Editing an antibody Fv against a helix-turn-helix regulator

The target is a helix-turn-helix transcriptional regulator from Coprobacillaceae.

Target sequence: MSSKKLPLITLRKTRLKNNLRQKDIAYVLGCTTQYYSQLERGINVLSYDYATRLALMFNTTPDELFFEEYKKVYIKM

Starting Fv, numbered sequentially along each chain: VH: QVQLQESGPGLVKPSQTLSLTCTVSGYSIYSFYRWNWIRQHPGKGLEWIGYIFAGVLIRYNPSLKSRVTISRDTSKNQFSLKLSSVTAADTAVYYCARSSSSDYYWGQGTLVTVSS VL: DVVMTQSPLSLPVTLGQPASISCRSSQSVLNEDGNPRLEWFQQRPGQSPRLLIYGVSNRYSGVPDRFSGSGSGTDFTLKISRVEAEDVGVYYCYQKGYDYYTFGQGTKLEIK

Backbone model:
Amino acid sequence: MSSKKLPLITLRKTRLKNNLRQKDIAYVLGCTTQYYSQLERGINVLSYDYATRLALMFNTTPDELFFEEYKKVYIKM
Amino acid sequence: QVQLQESGPGLVKPSQTLSLTCTVSGYSIYSFYRWNWIRQHPGKGLEWIGYIFAGVLIRYNPSLKSRVTISRDTSKNQFSLKLSSVTAADTAVYYCARSSSSDYYWGQGTLVTVSS
Amino acid sequence: DVVMTQSPLSLPVTLGQPASISCRSSQSVLNEDGNPRLEWFQQRPGQSPRLLIYGVSNRYSGVPDRFSGSGSGTDFTLKISRVEAEDVGVYYCYQKGYDYYTFGQGTKLEIK
């Protein structure tokens, strides 16, 4: 089981719903477009710092933005 | 509820700088929205000037970018427009507006006349 | 440089009759996911603009169902099935497919 490769689908859908490119979010976060793309694709691990900053930027919580995808991968009910 | 209100001088002399402020209540200008300036010419209709996104990312209409500056005042939850070297062609009603994917909140607009 | 061209620019219509407004973009207005970022606005006399249609064909909340949008590629249409007195105003198409946004020239709808 690979816990390191978790595509962040809700984040991607939220970005696209808001008509934003990956480079737009990367600019606001102060990171490279490649680094942000790797977060969205699950290549880079999402830190709590970035989870919090992204959630605040979208006027929501880290739970609403990320938890359901993490829950599906890590917790079997 | 979000409300936007434009303010600034209604009359500007040619070659001077047009300066307007949009005061935002109900939401932070650092919210993940676009905070736009849009103007309406009496005979030419609506023109998008630019926006500030999330308080940090600024984009301008290519036709105006050499003369336009959009900025913010964090302490007052305001964003502003400066348009330099104005002529009579810049006479318009100026609106500020908050936008997202499919949602808009407009100010009431303010007329700016460029005249000697 | 995307140019949005509307026709007609003036549209006198008899009350209760249909109206149709055309909007043509000089190039594609698709976003990253391939969806056209084309909107229609209505501006009644003395009022701020109001969103009618987004994403080519989706009515915004509170917009009557007599308004409909359609189109693909670079050609888009706003239709009003039965014009009412409150529909008087100027209609704009608007592209958001780029990092700059463009209005059409506007179409003034009047009751004759």

Every structure and outcome here is a computed view of the interface, not something measured in a lab.

The first candidate is light-chain E32Y, and predicted affinity is essentially unchanged. In CDR-L1, the glutamate forms a salt bridge with target R15 and packs against L16. Tyrosine gives up the bridge but lies against target L16, N19, L20 and R21, with a backbone hydrogen bond to N19. Light-chain N31 gains contact with target N19, while light-chain R37 loses its bond to the target L16 backbone. Broader packing seems to offset the losses, and the starting design stays.

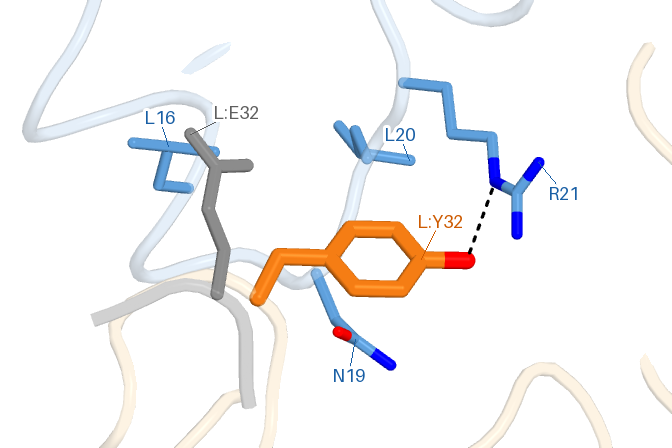
Light-chain E32Y with target L16, N19, L20 and R21, the old binder laid onto the new pose, showing the old side chain in gray, the new in orange and target residues in blue. These views use one predicted model apiece and draw its polar contacts as dashes; the discussion ignores those that don't recur across predictions.

With light-chain E32D, computed binding goes down. Aspartate keeps the charge but is one methylene shorter, and the model cannot place this variant with confidence. The shorter side chain may struggle to reach target R15 and L16, so glutamate remains.

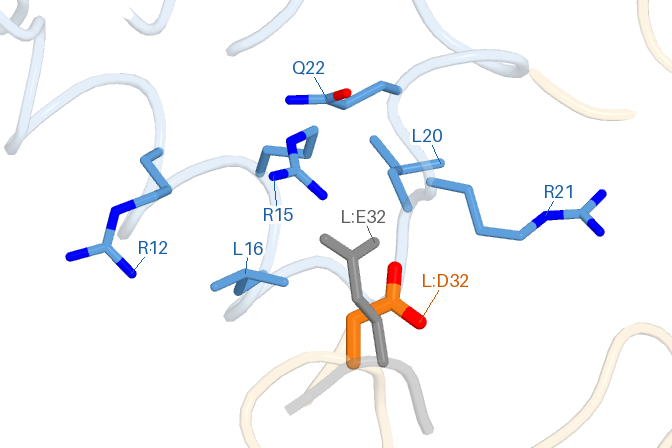
Light-chain E32D with target R12, R15, L16, L20, R21 and Q22.

Light-chain D99S is disfavored by the calculation. This CDR-L3 aspartate makes a salt bridge with target R21, and serine has no charge to offer in its place. No reliable pose emerges, so the lost pairing is a likely cause that cannot be inspected. The edit is dropped.

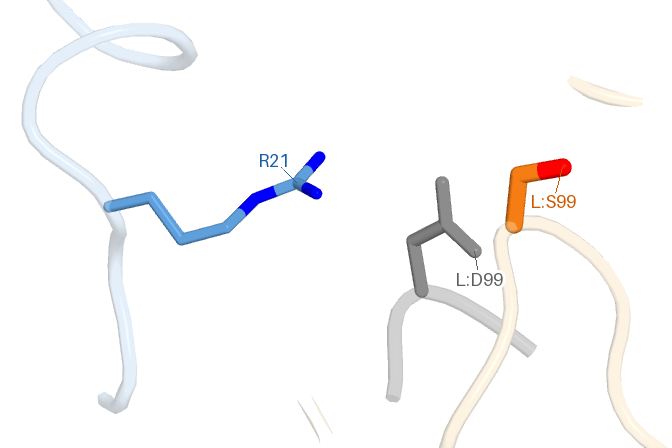
Light-chain D99S with target R21.

Light-chain Y98R improves the modelled interface. The tyrosine, also in CDR-L3, has no consistent contact, whereas the arginine packs against target R21, and neighboring light-chain G97 gains a backbone hydrogen bond to target N19. Two positive charges this close might be expected to repel, but arginines can stack, and light-chain D99 may temper the repulsion. This becomes the best design so far.

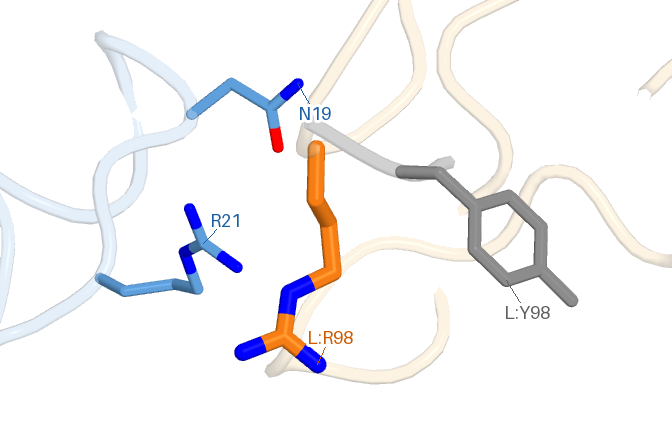
Light-chain Y98R with target N19 and R21.

On that background, light-chain D99N sends predicted affinity sharply down, and it is discarded. Asparagine has nearly the shape of aspartate but cannot form the salt bridge to target R21. The pose is uncertain, yet together with the serine result this suggests that the negative charge itself matters.

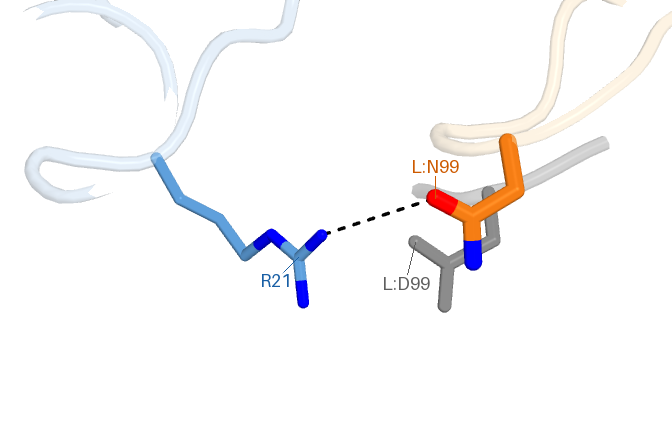
Light-chain D99N with target R21.

Heavy-chain F53N makes the modelled interface deteriorate badly. The CDR-H2 phenylalanine rests against target L20, and the asparagine variant yields no trustworthy pose. A small polar amide is probably a poor substitute for an aromatic ring on this hydrophobic surface. Phenylalanine is retained.

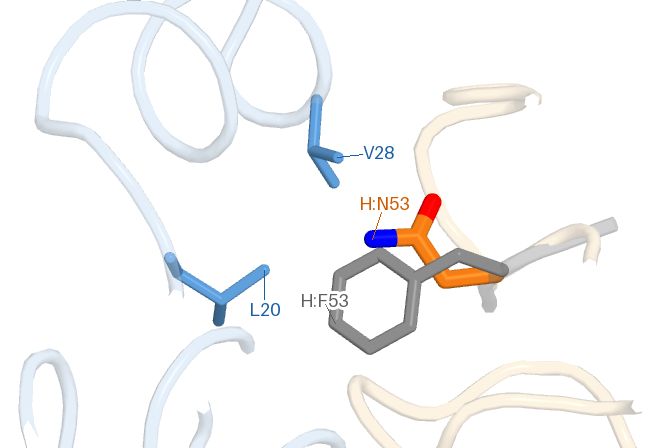
Heavy-chain F53N with target L20 and V28.

The calculation strongly disfavors light-chain E32T, so it is set aside. Threonine is short, branched and neutral, and the glutamate's contacts with target R15 and L16 give way to an uncertain pose. Since tyrosine is tolerated and aspartate is not, reach looks like a better explanation than charge alone.

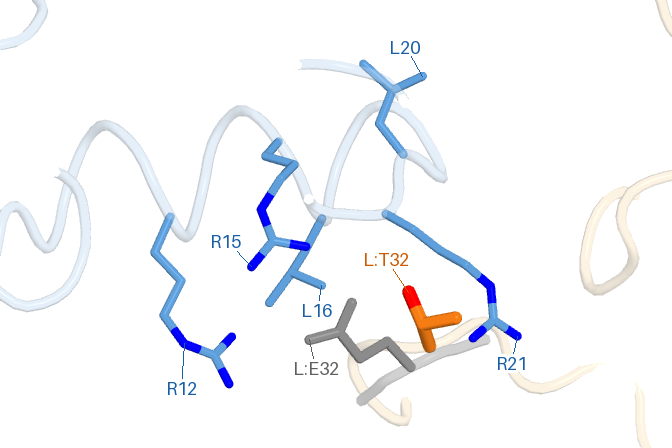
Light-chain E32T with target R12, R15, L16, L20 and R21.

For light-chain D99P, computed binding falls steeply. Proline removes the carboxylate that pairs with target R21 and may also constrain the loop. Again there is no dependable pose, but loss of charge is what this edit shares with the serine and asparagine versions. Aspartate stays.

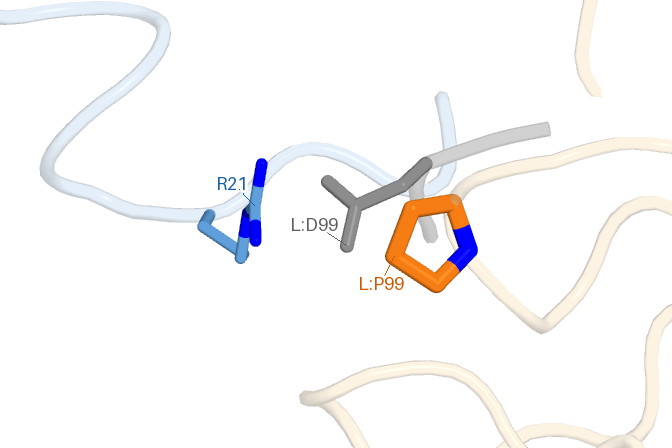
Light-chain D99P with target R21, the variant laid onto the earlier design's pose.

Heavy-chain S31L increases predicted affinity. The CDR-H1 serine only grazes target N59, and the leucine has no persistent contact in this model, so its own interactions do not explain the gain. Instead, heavy-chain F32 picks up target N18 and N59, and heavy-chain F53 packs against target V28. The leucine may act indirectly by changing how the loops sit. It is carried forward alongside light-chain Y98R.

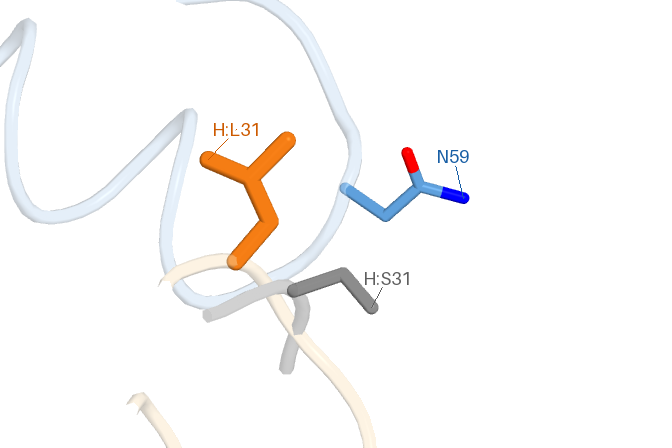
Heavy-chain S31L with target N59.

Next comes heavy-chain F32G, and computed binding goes up. The phenylalanine packs against target N18, M57, F58 and N59. Glycine gives up that packing, but its backbone hydrogen-bonds to the backbone of target L56 and to N59, and heavy-chain Y33 settles against target N59 too. Heavy-chain R34 loses its bond to the target N19 backbone, and heavy-chain V56 leaves target V28. Removing the ring plausibly lets the main chain approach the end of the target helix more closely. The best design so far now includes this glycine.

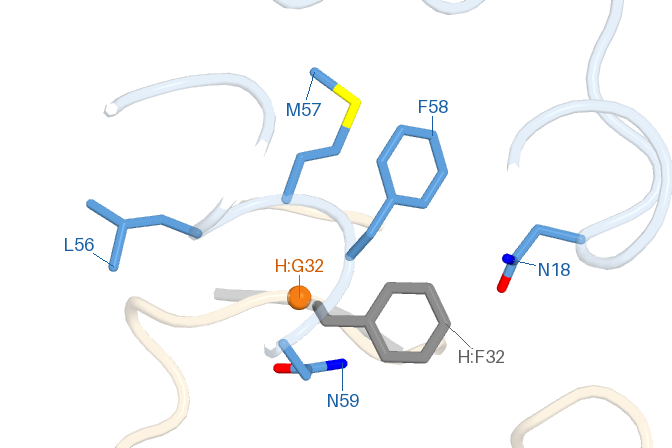
Heavy-chain F32G with target N18, L56, M57, F58 and N59.

Light-chain R37F leaves the modelled interface about as good as before. The CDR-L1 arginine donates a hydrogen bond to the backbone of target L16, whereas phenylalanine packs against K17 and N19. Light-chain N31 takes over the bond to target L16, and light-chain R98 gains contact with target N19, though light-chain G97 loses its bond there. The exchanges appear to cancel, and the edit is not kept.

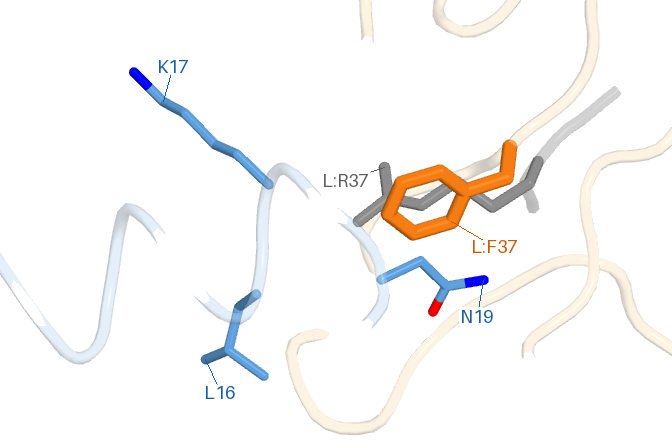
Light-chain R37F with target L16, K17 and N19.

The calculation is indifferent to heavy-chain R59K. Both side chains extend from CDR-H2 to form a salt bridge with target D24, and both sit near the like charge of target R21. Either long, positive side chain seems adequate, so arginine stays.

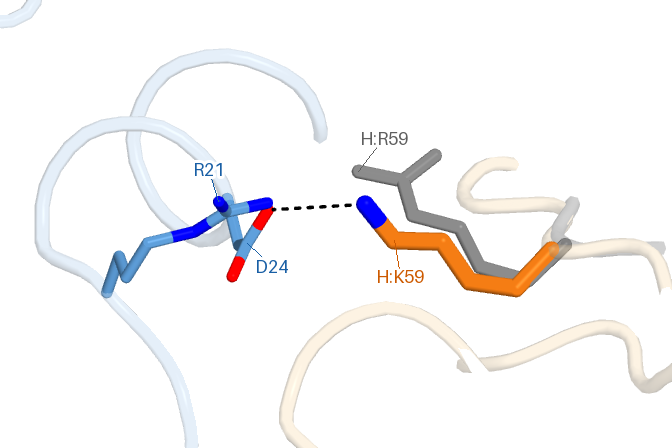
Heavy-chain R59K with target R21 and D24.

With heavy-chain S102D, predicted affinity holds level. The CDR-H3 serine makes no lasting contact, and the aspartate just brushes target K17 without forming a salt bridge. Light-chain G97 also loses its bond to target N19. An opposite charge that is merely nearby appears to add little, and the edit is not adopted.

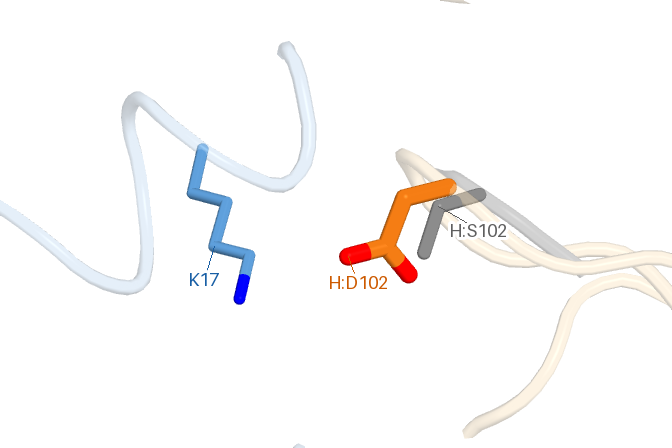
Heavy-chain S102D with target K17.

Light-chain N35D makes no appreciable difference to computed binding. Neither residue engages the target consistently from this CDR-L1 position, which probably explains the tolerance. Light-chain R98 gains contact with target N19, to no evident benefit, and asparagine remains.

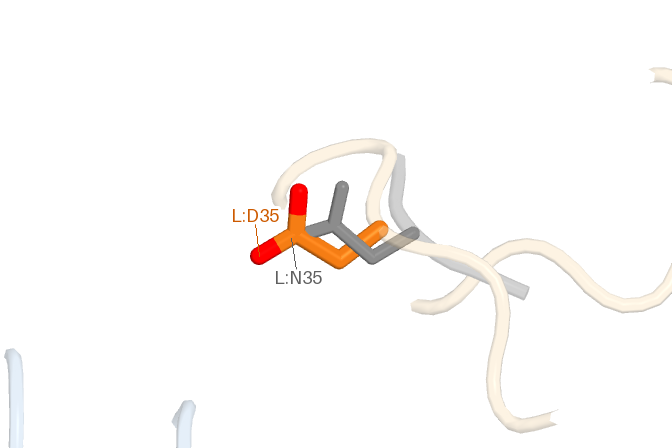
Light-chain N35D, with no target residue close enough to be drawn.

Heavy-chain L57I causes a large drop in predicted affinity. In CDR-H2, leucine packs against target D24 and Y27, while isoleucine keeps D24 but trades Y27 for V28. The effects spread: heavy-chain L31 loses target L56, heavy-chain G32 loses its bond to target N59, and heavy-chain F53 loses target V28. A new hydrogen bond from heavy-chain Y33 to target N59 and contact between heavy-chain V56 and target V28 do not make up for this. Branching nearer the backbone probably disturbs the fit of both loops, and leucine stays.

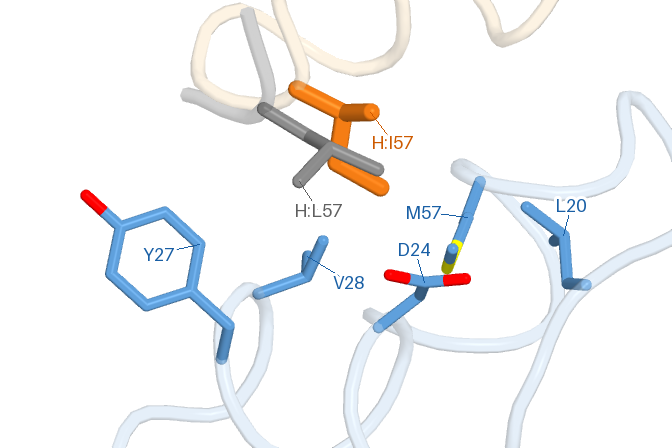
Heavy-chain L57I with target L20, D24, Y27, V28 and M57.

Under heavy-chain G32R, the modelled interface deteriorates. Arginine packs against target N59, and heavy-chain V56 regains target V28, but the glycine's backbone hydrogen bonds to target L56 and N59 disappear. As with phenylalanine, a large side chain seems to hinder that close approach. Glycine is kept.

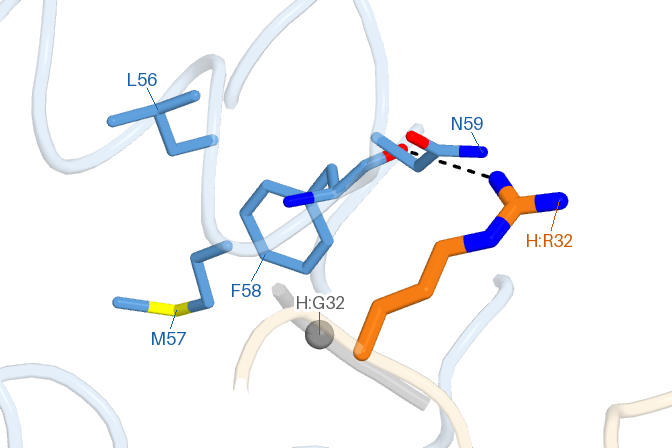
Heavy-chain G32R with target L56, M57, F58 and N59.

The best design overall carries heavy-chain S31L+F32G and light-chain Y98R. Its computed binding is far better than that of the starting design, and its interface is predicted with confidence.

Final sequence: VH: QVQLQESGPGLVKPSQTLSLTCTVSGYSIYLGYRWNWIRQHPGKGLEWIGYIFAGVLIRYNPSLKSRVTISRDTSKNQFSLKLSSVTAADTAVYYCARSSSSDYYWGQGTLVTVSS VL: DVVMTQSPLSLPVTLGQPASISCRSSQSVLNEDGNPRLEWFQQRPGQSPRLLIYGVSNRYSGVPDRFSGSGSGTDFTLKISRVEAEDVGVYYCYQKGRDYYTFGQGTKLEIK

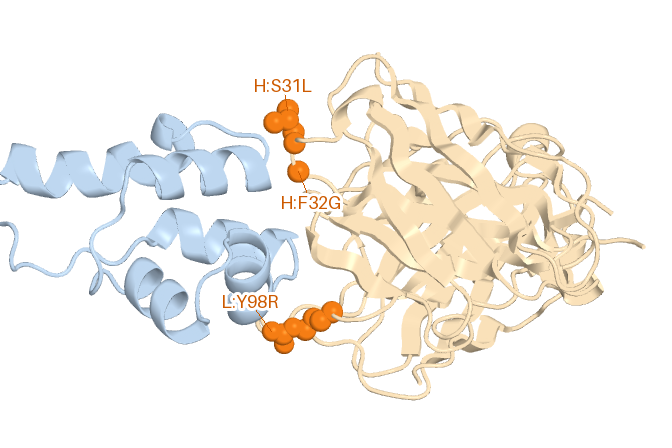
The whole final complex, with the target in pale blue, the binder in pale orange and side chains that differ from the start as orange spheres.

Around target R15 to R21, the predictions favor a charged and polar light-chain surface. Light-chain D99 should keep its negative charge opposite target R21, as every neutral replacement tried lowers computed binding. Arginine is preferred to tyrosine beside it at light-chain 98. Light-chain 32 appears to need reach, from glutamate or tyrosine, so short aspartate and threonine are best avoided. Target N19 makes hydrogen bonds with light-chain N31 and the backbones of light-chain K96 and G97, while light-chain 37 accepts arginine or phenylalanine.

On the heavy-chain side, the predictions favor well-fitted hydrophobic packing. Heavy-chain F53 covers target L20, V28 and M57 and should not become a small polar residue. Heavy-chain 57 needs the shape of leucine against target D24 and Y27, where even isoleucine is strongly disfavored. Arginine or lysine at heavy-chain 59 can pair with target D24. Near target L56 and N59, the calculation prefers leucine at heavy-chain 31, which packs against target L56 in the final model, and glycine at heavy-chain 32, where bulk is best avoided so that the backbone can make the hydrogen bonds. Added acids with no close partner, as at heavy-chain 102 and light-chain 35, bring no predicted gain.